The site on this target, a putative zinc ribbon domain-containing protein from Methanococcoides, mixes two kinds of chemistry. Methionines and other greasy side chains lie among glutamates, an aspartate and lysines, so a binder has to cover nonpolar surface while accommodating the charges around it. Every structure and outcome here comes from structure prediction, and no binding was measured.

The target: MDMKEFEGMVFCQSCGMPLGKDEDFGTNADGIKNDEYCLYCYQTGKFTQPDITLEEMIEQTSKAIDKEGVMSLEEAKELSQQNIPKLKRWK

The starting binder, a 73-residue, three-helix miniprotein: VFKYFLKNPNEESKRELIREFKRAKRLLKKSPKTSSEEEREELQRYLIIIQGAILYMYLMRRRRRRRRRRRRQ

A model of the two together, with the target as the first chain:
């Protein structure tokens, strides 16, 4: 198990997805890349889902992960509950 | 493995990521008596990071579906 591979990696502070390419980042109101949020969560200086609750975000990401078939929905929820509340948006 | 997956999200790189996920889960179950709390926490972070990569794949696939124009002929 080698955690050094993840040094310097940035994760969306709203949904938790990794931000590996410049095109994956959201944008501020002036169009400049936002360093904290992904394009799916943050565009033109605004959250795309401004009224979503923490628990709705956990459910949404868990269902998405479940659709990829890597882990059960229950496993996805457990991990999302550990991760998403710690992200900057939800603190 | 994870950086490669992010650059090349396909079925092959996904299978490699799934192997890593399953390995980490086995290690977490196998060593409750012989692993430190720090080692267990590191394994949990590893699982969370893999989960994030899977979310990335889902969202990227959604974006590709939105760009297909053939269904609007």
């Amino acid at each position: 198990m080698d955690m050094k591979e993840f040094e310097g990696m940035v994760f969306c502070q709203s949904c938790g997805m990794p931000l590996g390419k410049d095109e994956d980042f959201g944008t501020n109101a002036d169009g400049i890349k936002n360093d904290e949020y992904c394009l799916y969560c943050y565009q033109t200086g605004k959250f795309t889902q401004p009224d979503i609750t923490l628990e709705e975000m956990i459910e949404q990401t868990s269902k998405a992960i479940d659709k990829e078939g890597v882990m059960s929905l229950e496993e996805a929820k457990e991990l999302s509950q550990q991760n998403i509340p710690k992200l900057k948006r939800w603190k | 493995v994870f950086k490669y997956f992010l650059k090349n999200p396909n079925e092959e790189s996904k299978r490699e990521l799934i192997r890593e996920f399953k390995r980490a889960k086995r290690l977490l179950k196998k060593s409750p008596k012989t692993s430190s709390e720090e080692e267990r926490e590191e394994l949990q972070r590893y699982l969370i990071i893999i989960q994030g990569a899977i979310l990335y794949m889902y969202l990227m696939r959604r974006r590709r579906r939105r760009r297909r124009r053939r269904r609007r002929q």

Mutations always belong to the binder. Each mutant is built on, and compared with, the best design so far, called the template.

## K3I/L55F

Binder Lys3 contacts target Glu5, while Leu55, in the third helix, nestles among target Cys15, Met17, Thr61 and Ile65. The K3I/L55F mutant is predicted to engage the target far less strongly than the template does. No reliable binding pose emerges. Phenylalanine may be too bulky for the leucine's niche, though the lysine's loss could also matter.

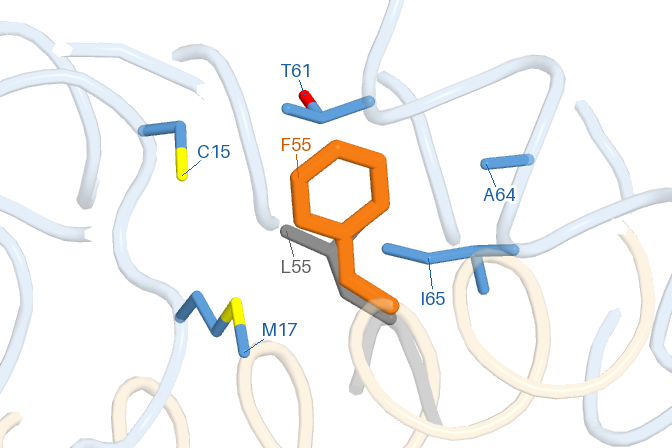
L55F by target Cys15, Met17, Thr61 and Ile65, with the old side chain gray, the new one orange and target residues blue. Dashes in these pictures mark polar contacts in a single prediction; the text counts only contacts that most of the models share.

## M57Y

Binder Met57 only grazes target Glu68. With M57Y applied, predicted binding is enhanced, and this mutant becomes the template. Tyr57 rests against Glu68, probably because a broad, rigid ring covers the glutamate's carbon chain better than flexible methionine does.

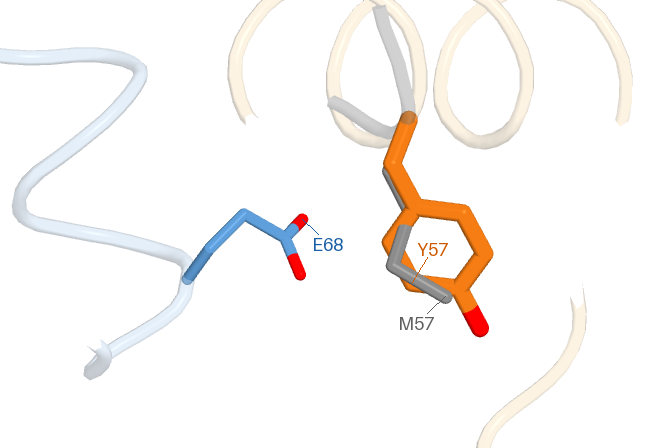
M57Y beside target Glu68.

## F2Y/Y56R

Binder Phe2 touches target Glu5, Phe6, Met9 and Pro18, and Tyr56 lies on target Met17 and Pro18. With F2Y/Y56R introduced, computed affinity rises, and both mutations carry forward. Tyr2 retains only Phe6 and Met9. Arg56 preserves the old packing and adds a salt bridge to target Asp24, despite the like charge of target Lys21 nearby. That bridge is a plausible source of the gain, but neither mutation is tested alone.

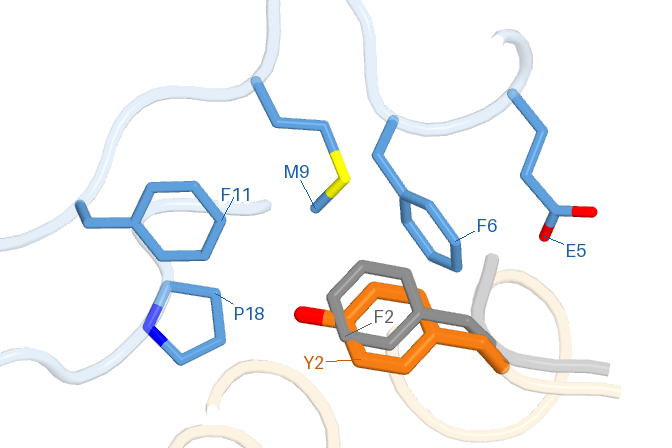
F2Y with target Glu5, Phe6, Met9 and Pro18.

## K14A/Q51L

Binder Lys14 holds target Glu68 by a salt bridge and a backbone hydrogen bond. Gln51 sits against target Ile65, Met71 and Leu79, hydrogen-bonding to Ser80 and the Ala76 backbone. The K14A/Q51L mutant's affinity is estimated to be far lower than the template's. The model cannot place it with confidence, perhaps because two polar anchors vanish at once.

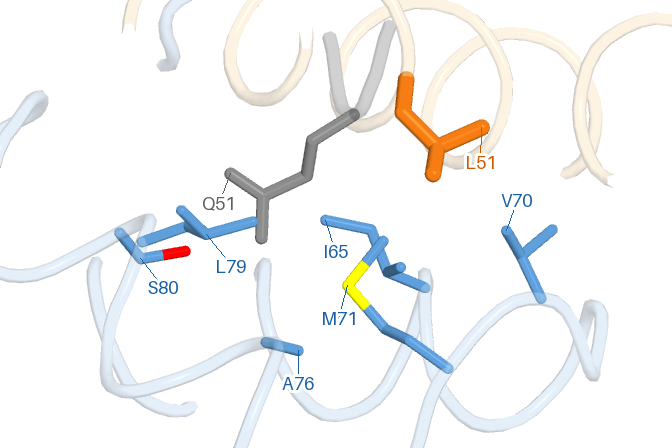
Q51L, overlaid on the template's pose, among target Ile65, Met71, Ala76, Leu79 and Ser80.

## G52K/L55V

Binder Gly52 skims target Gly16, Met17 and Pro18, and Leu55 contacts target Cys15, Thr61 and Ile65. G52K/L55V loosens the binder's modelled grip sharply. Lys52 reaches target Phe11, Gly16 and Asn83, while the shorter Val55 loses Cys15. A charge beside nonpolar surface and an underfilled niche are both possible causes.

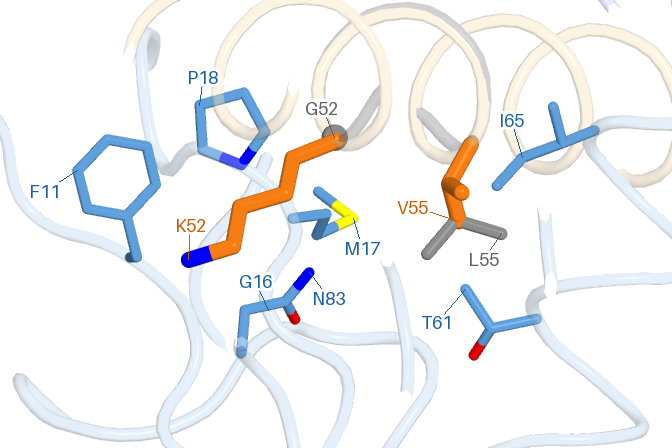
G52K and L55V near target Phe11, Gly16, Thr61, Ile65 and Asn83.

## K14R/G52L

Binder Lys14 pairs with target Glu68, and Gly52 lightly brushes the target loop around Gly16. K14R/G52L is predicted to be highly detrimental to binding. Arg14 keeps the backbone hydrogen bond but loses the salt bridge. Leu52 presses on target Phe11, Gly16 and Pro18, and binder Leu55 slips off Cys15, so the added bulk may be wedging the helix away.

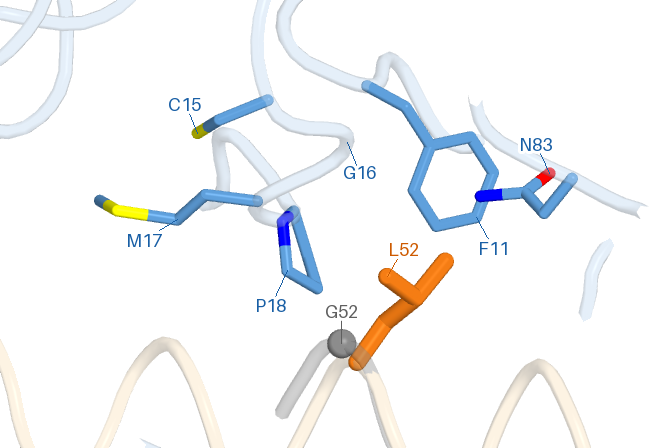
G52L against target Phe11, Gly16 and Pro18.

## Y57N

Binder Tyr57 lies against target Glu68. The Y57N mutant is expected to engage the target much less strongly than the template does. Asn57 forms a hydrogen bond to Glu68, yet this seems a poor trade for the ring, since water can supply such a bond too. As with methionine, coverage appears to be what is missing.

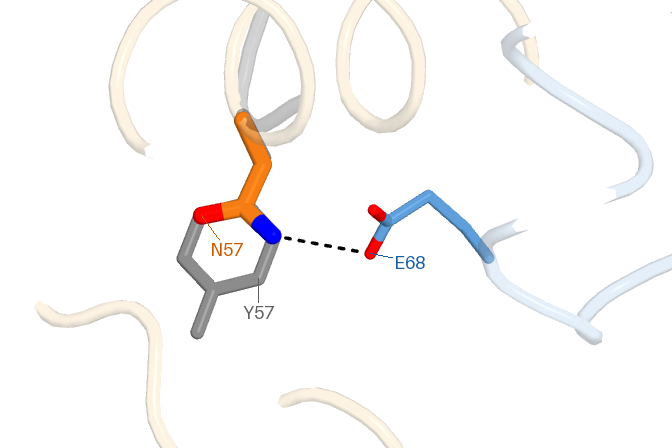
Y57N next to target Glu68.

## Q44H/I54Y

Binder Gln44 has slight contact with target Gln82, while Ile54 fits between target Ile65, Glu68 and Val70. With Q44H/I54Y applied, modelled binding is greatly reduced. His44 gains a hydrogen bond to Gln82, but Tyr54 keeps only Val70, and binder Gln51 loses its bond to target Ala76. The ring may not fit where the compact isoleucine does.

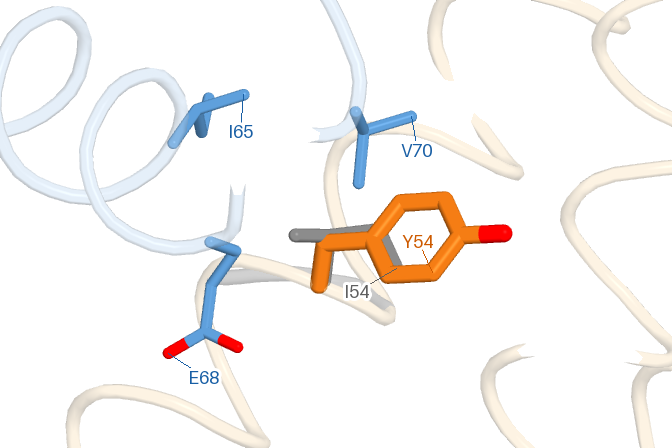
I54Y with target Ile65, Glu68 and Val70.

## K14H/I48V

Binder Lys14 bridges to target Glu68, and Ile48 leans on target Leu79 and Asn83. With K14H/I48V introduced, predicted affinity falls. Val48 keeps both partners, whereas His14 scarcely reaches Glu68, and binder Tyr57 loses it too. The shorter, mostly neutral histidine is the likelier cause.

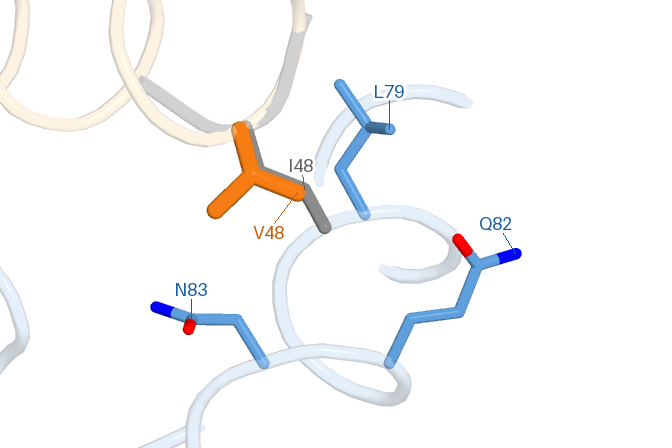
I48V near target Leu79, Gln82 and Asn83.

## L6W/E42V

Binder Leu6 touches target Pro18, and Glu42 touches target Met3. The L6W/E42V mutant's affinity is estimated to be lower than the template's. Trp6 adds target Gly20 and Val42 adds target Met1, but binder Lys3 loses a hydrogen bond to target Glu5, and Ile49 leaves target Phe11. Gains at the rim may come at the cost of the fit elsewhere.

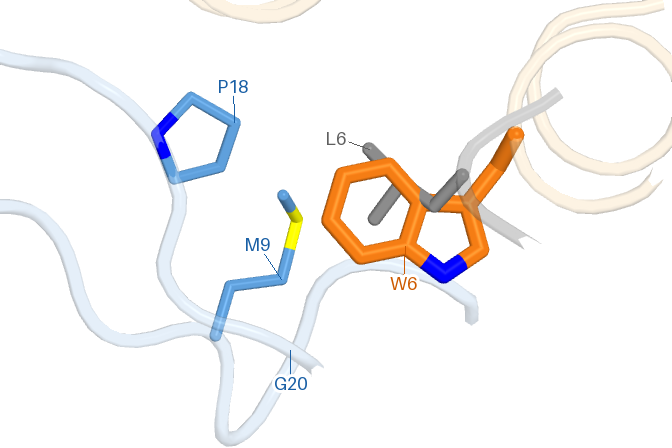
L6W by target Met9, Pro18 and Gly20.

## I18K/Y46F

Binder Ile18 rests on target Val70, and Tyr46 on target Met1 and Phe6. I18K/Y46F tightens the computed grip, and the mutant becomes the template. Lys18 still covers Val70 and adds a hydrogen bond to the backbone of target Gly69. Phe46 keeps the same nonpolar partners without a hydroxyl to accommodate. Either change could account for the gain.

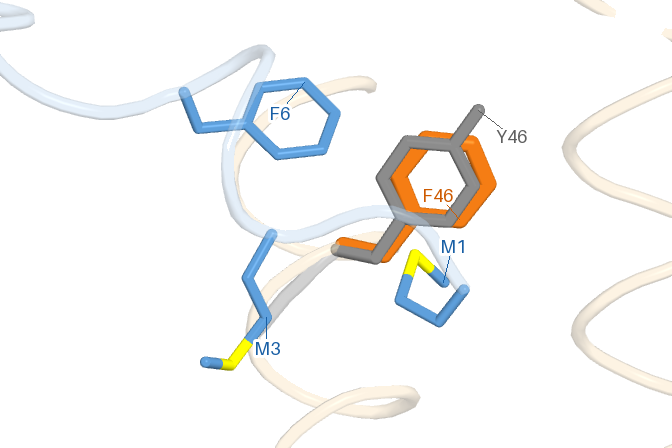
Y46F with target Met1, Met3 and Phe6.

## V1L

Binder Val1 has no lasting contact with the target in this template. V1L is predicted to be detrimental to binding. Leu1 just brushes target Glu5, and binder Ile48 loses target Gln82, but these small shifts do not really explain the drop.

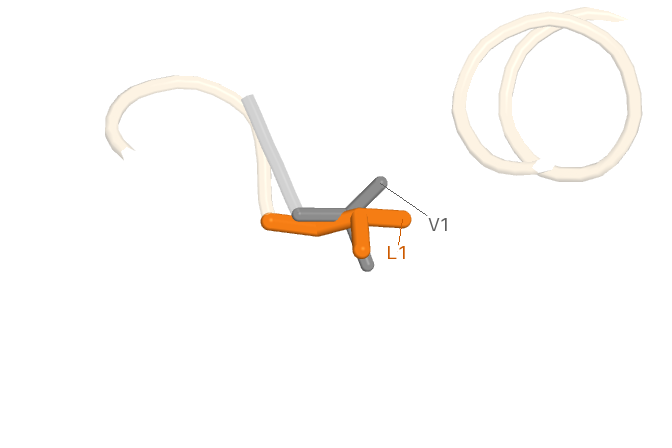
V1L, with no target residue close enough to draw.

## G52N

Binder Gly52 sits just off target Gly16, Met17 and Pro18. The G52N mutant is predicted to engage the target about as strongly as the template does, so glycine stays. Asn52 hydrogen-bonds to the Gly16 backbone, while binder Leu55 loses Met17, and the two effects may cancel. A modest polar side chain apparently fits here.

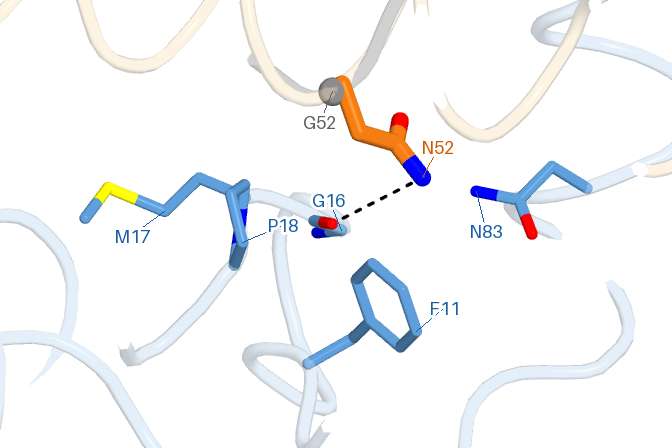
G52N near target Phe11, Gly16, Met17 and Pro18.

## Q51L/L59R

Binder Gln51 hydrogen-bonds to target Ser80 amid Ile65, Met71 and Leu79, and Leu59 lies on target Tyr40. With Q51L/L59R applied, predicted binding is reduced. Leu51 packs more widely, adding Ala76, but cannot make the hydrogen bond. Arg59 touches target Cys15 and Tyr40. The lost bond or the new charge could be responsible.

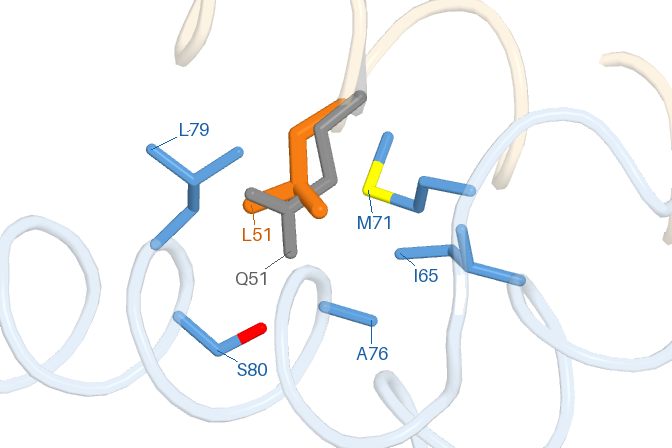
Q51L among target Ile65, Met71, Ala76, Leu79 and Ser80.

## G52N/Y58F

Binder Gly52 borders target Gly16, and Tyr58 spans target Ala64, Lys67 and Glu68. With G52N/Y58F introduced, computed affinity holds about steady, and the template stands. Asn52 again bonds to Gly16, and Phe58 keeps all the tyrosine's partners. Since G52N is neutral alone, the hydroxyl at 58 seems dispensable.

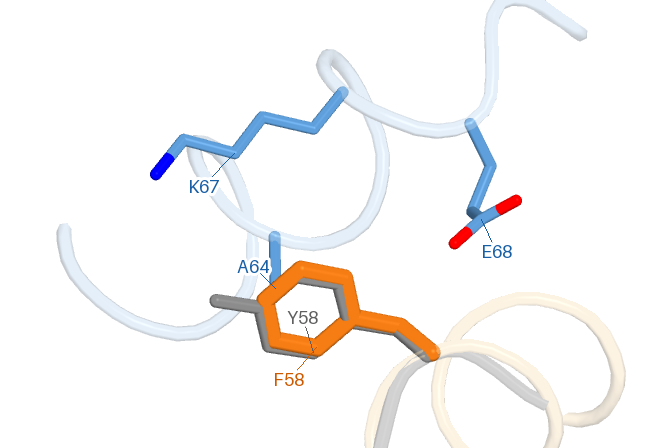
Y58F beside target Ala64, Lys67 and Glu68.

## L47T

Binder Leu47 contacts target Leu79. The L47T mutant's affinity is estimated to be close to that of the template, which is retained. Thr47 still reaches Leu79, suggesting that a smaller, partly polar side chain is enough here.

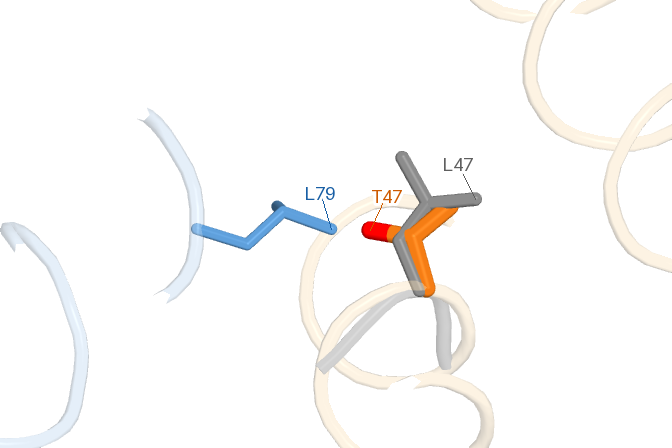
L47T next to target Leu79.

## V1L/L43A

Binder Val1 makes no regular target contact, and Leu43 only glances off target Met1. V1L/L43A loosens the predicted grip. Leu1 grazes target Glu5, and Ala43 stays marginally in touch with Met1. V1L is unfavorable by itself, so there is no need to blame the alanine.

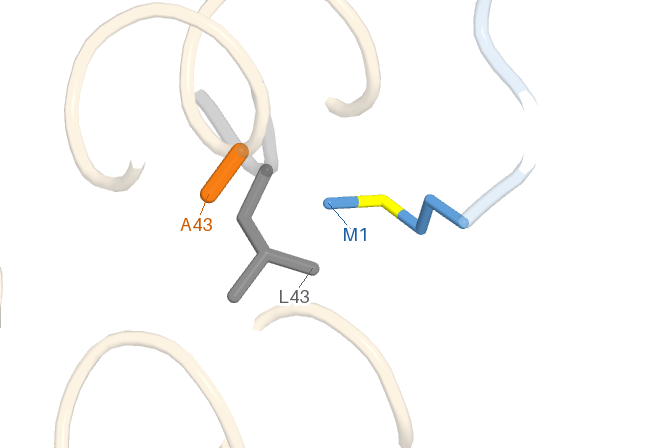
L43A near target Met1.

## L27M/L59R

Binder Leu27 makes no consistent contact with the target, while Leu59 rests on target Tyr40. L27M/L59R is expected to be detrimental to binding. Met27 likewise finds no partner. Arg59 keeps Tyr40, but binder Leu55 loses target Met17, as in the other L59R mutant. That repetition points toward the arginine without isolating it.

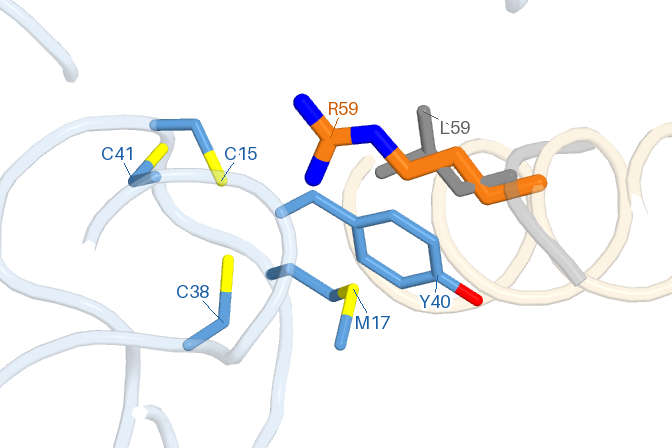
L59R with target Cys15, Met17, Cys38, Tyr40 and Cys41.

## The resulting binder

The best design carries F2Y/I18K/Y46F/Y56R/M57Y. It is predicted to bind far better than the starting binder, with a confidently modelled interface.

Its sequence: VYKYFLKNPNEESKRELKREFKRAKRLLKKSPKTSSEEEREELQRFLIIIQGAILRYYLMRRRRRRRRRRRRQ

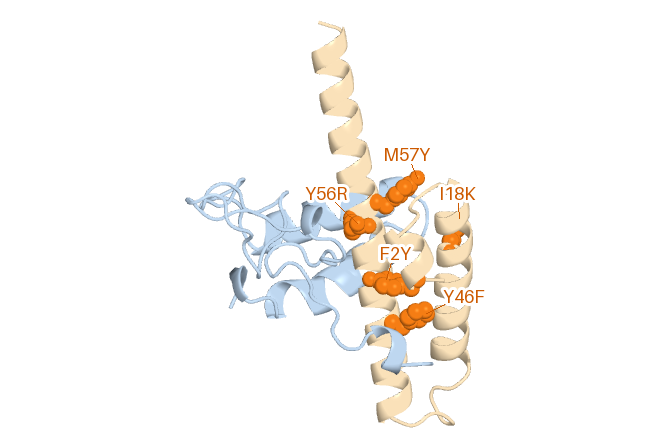
The whole complex, with the target pale blue, the binder pale orange and side chains that differ from the start as orange spheres.

## What this target wants

The predictions favor a closely fitted third helix, with binder Ile54 against target Ile65 and Val70, Leu55 among Cys15, Met17, Thr61 and Ile65, and Gln51 bonded to Ser80. Every mutant that alters these fares worse, though always with a second mutation present. Binder Phe46 and Ile49 cover target Phe6, while Phe21 and Ile48 cover Leu79.

Around that core, the models favor aromatic rings at binder positions 57 and 58, with Tyr57 the best-supported single gain. They also favor long, positive side chains that have a partner: Lys14 with target Glu68, and probably Lys18 with the Gly69 backbone and Arg56 with Asp24. Binder position 47 tolerates threonine, and 52 accepts glycine or asparagine.

The predictions argue against asparagine at binder position 57 and leucine at 1. More tentatively, they disfavor lysine or leucine at 52, rings at 54 or 55, and arginine at 59. An added contact or hydrogen bond is worth checking against whatever it displaces.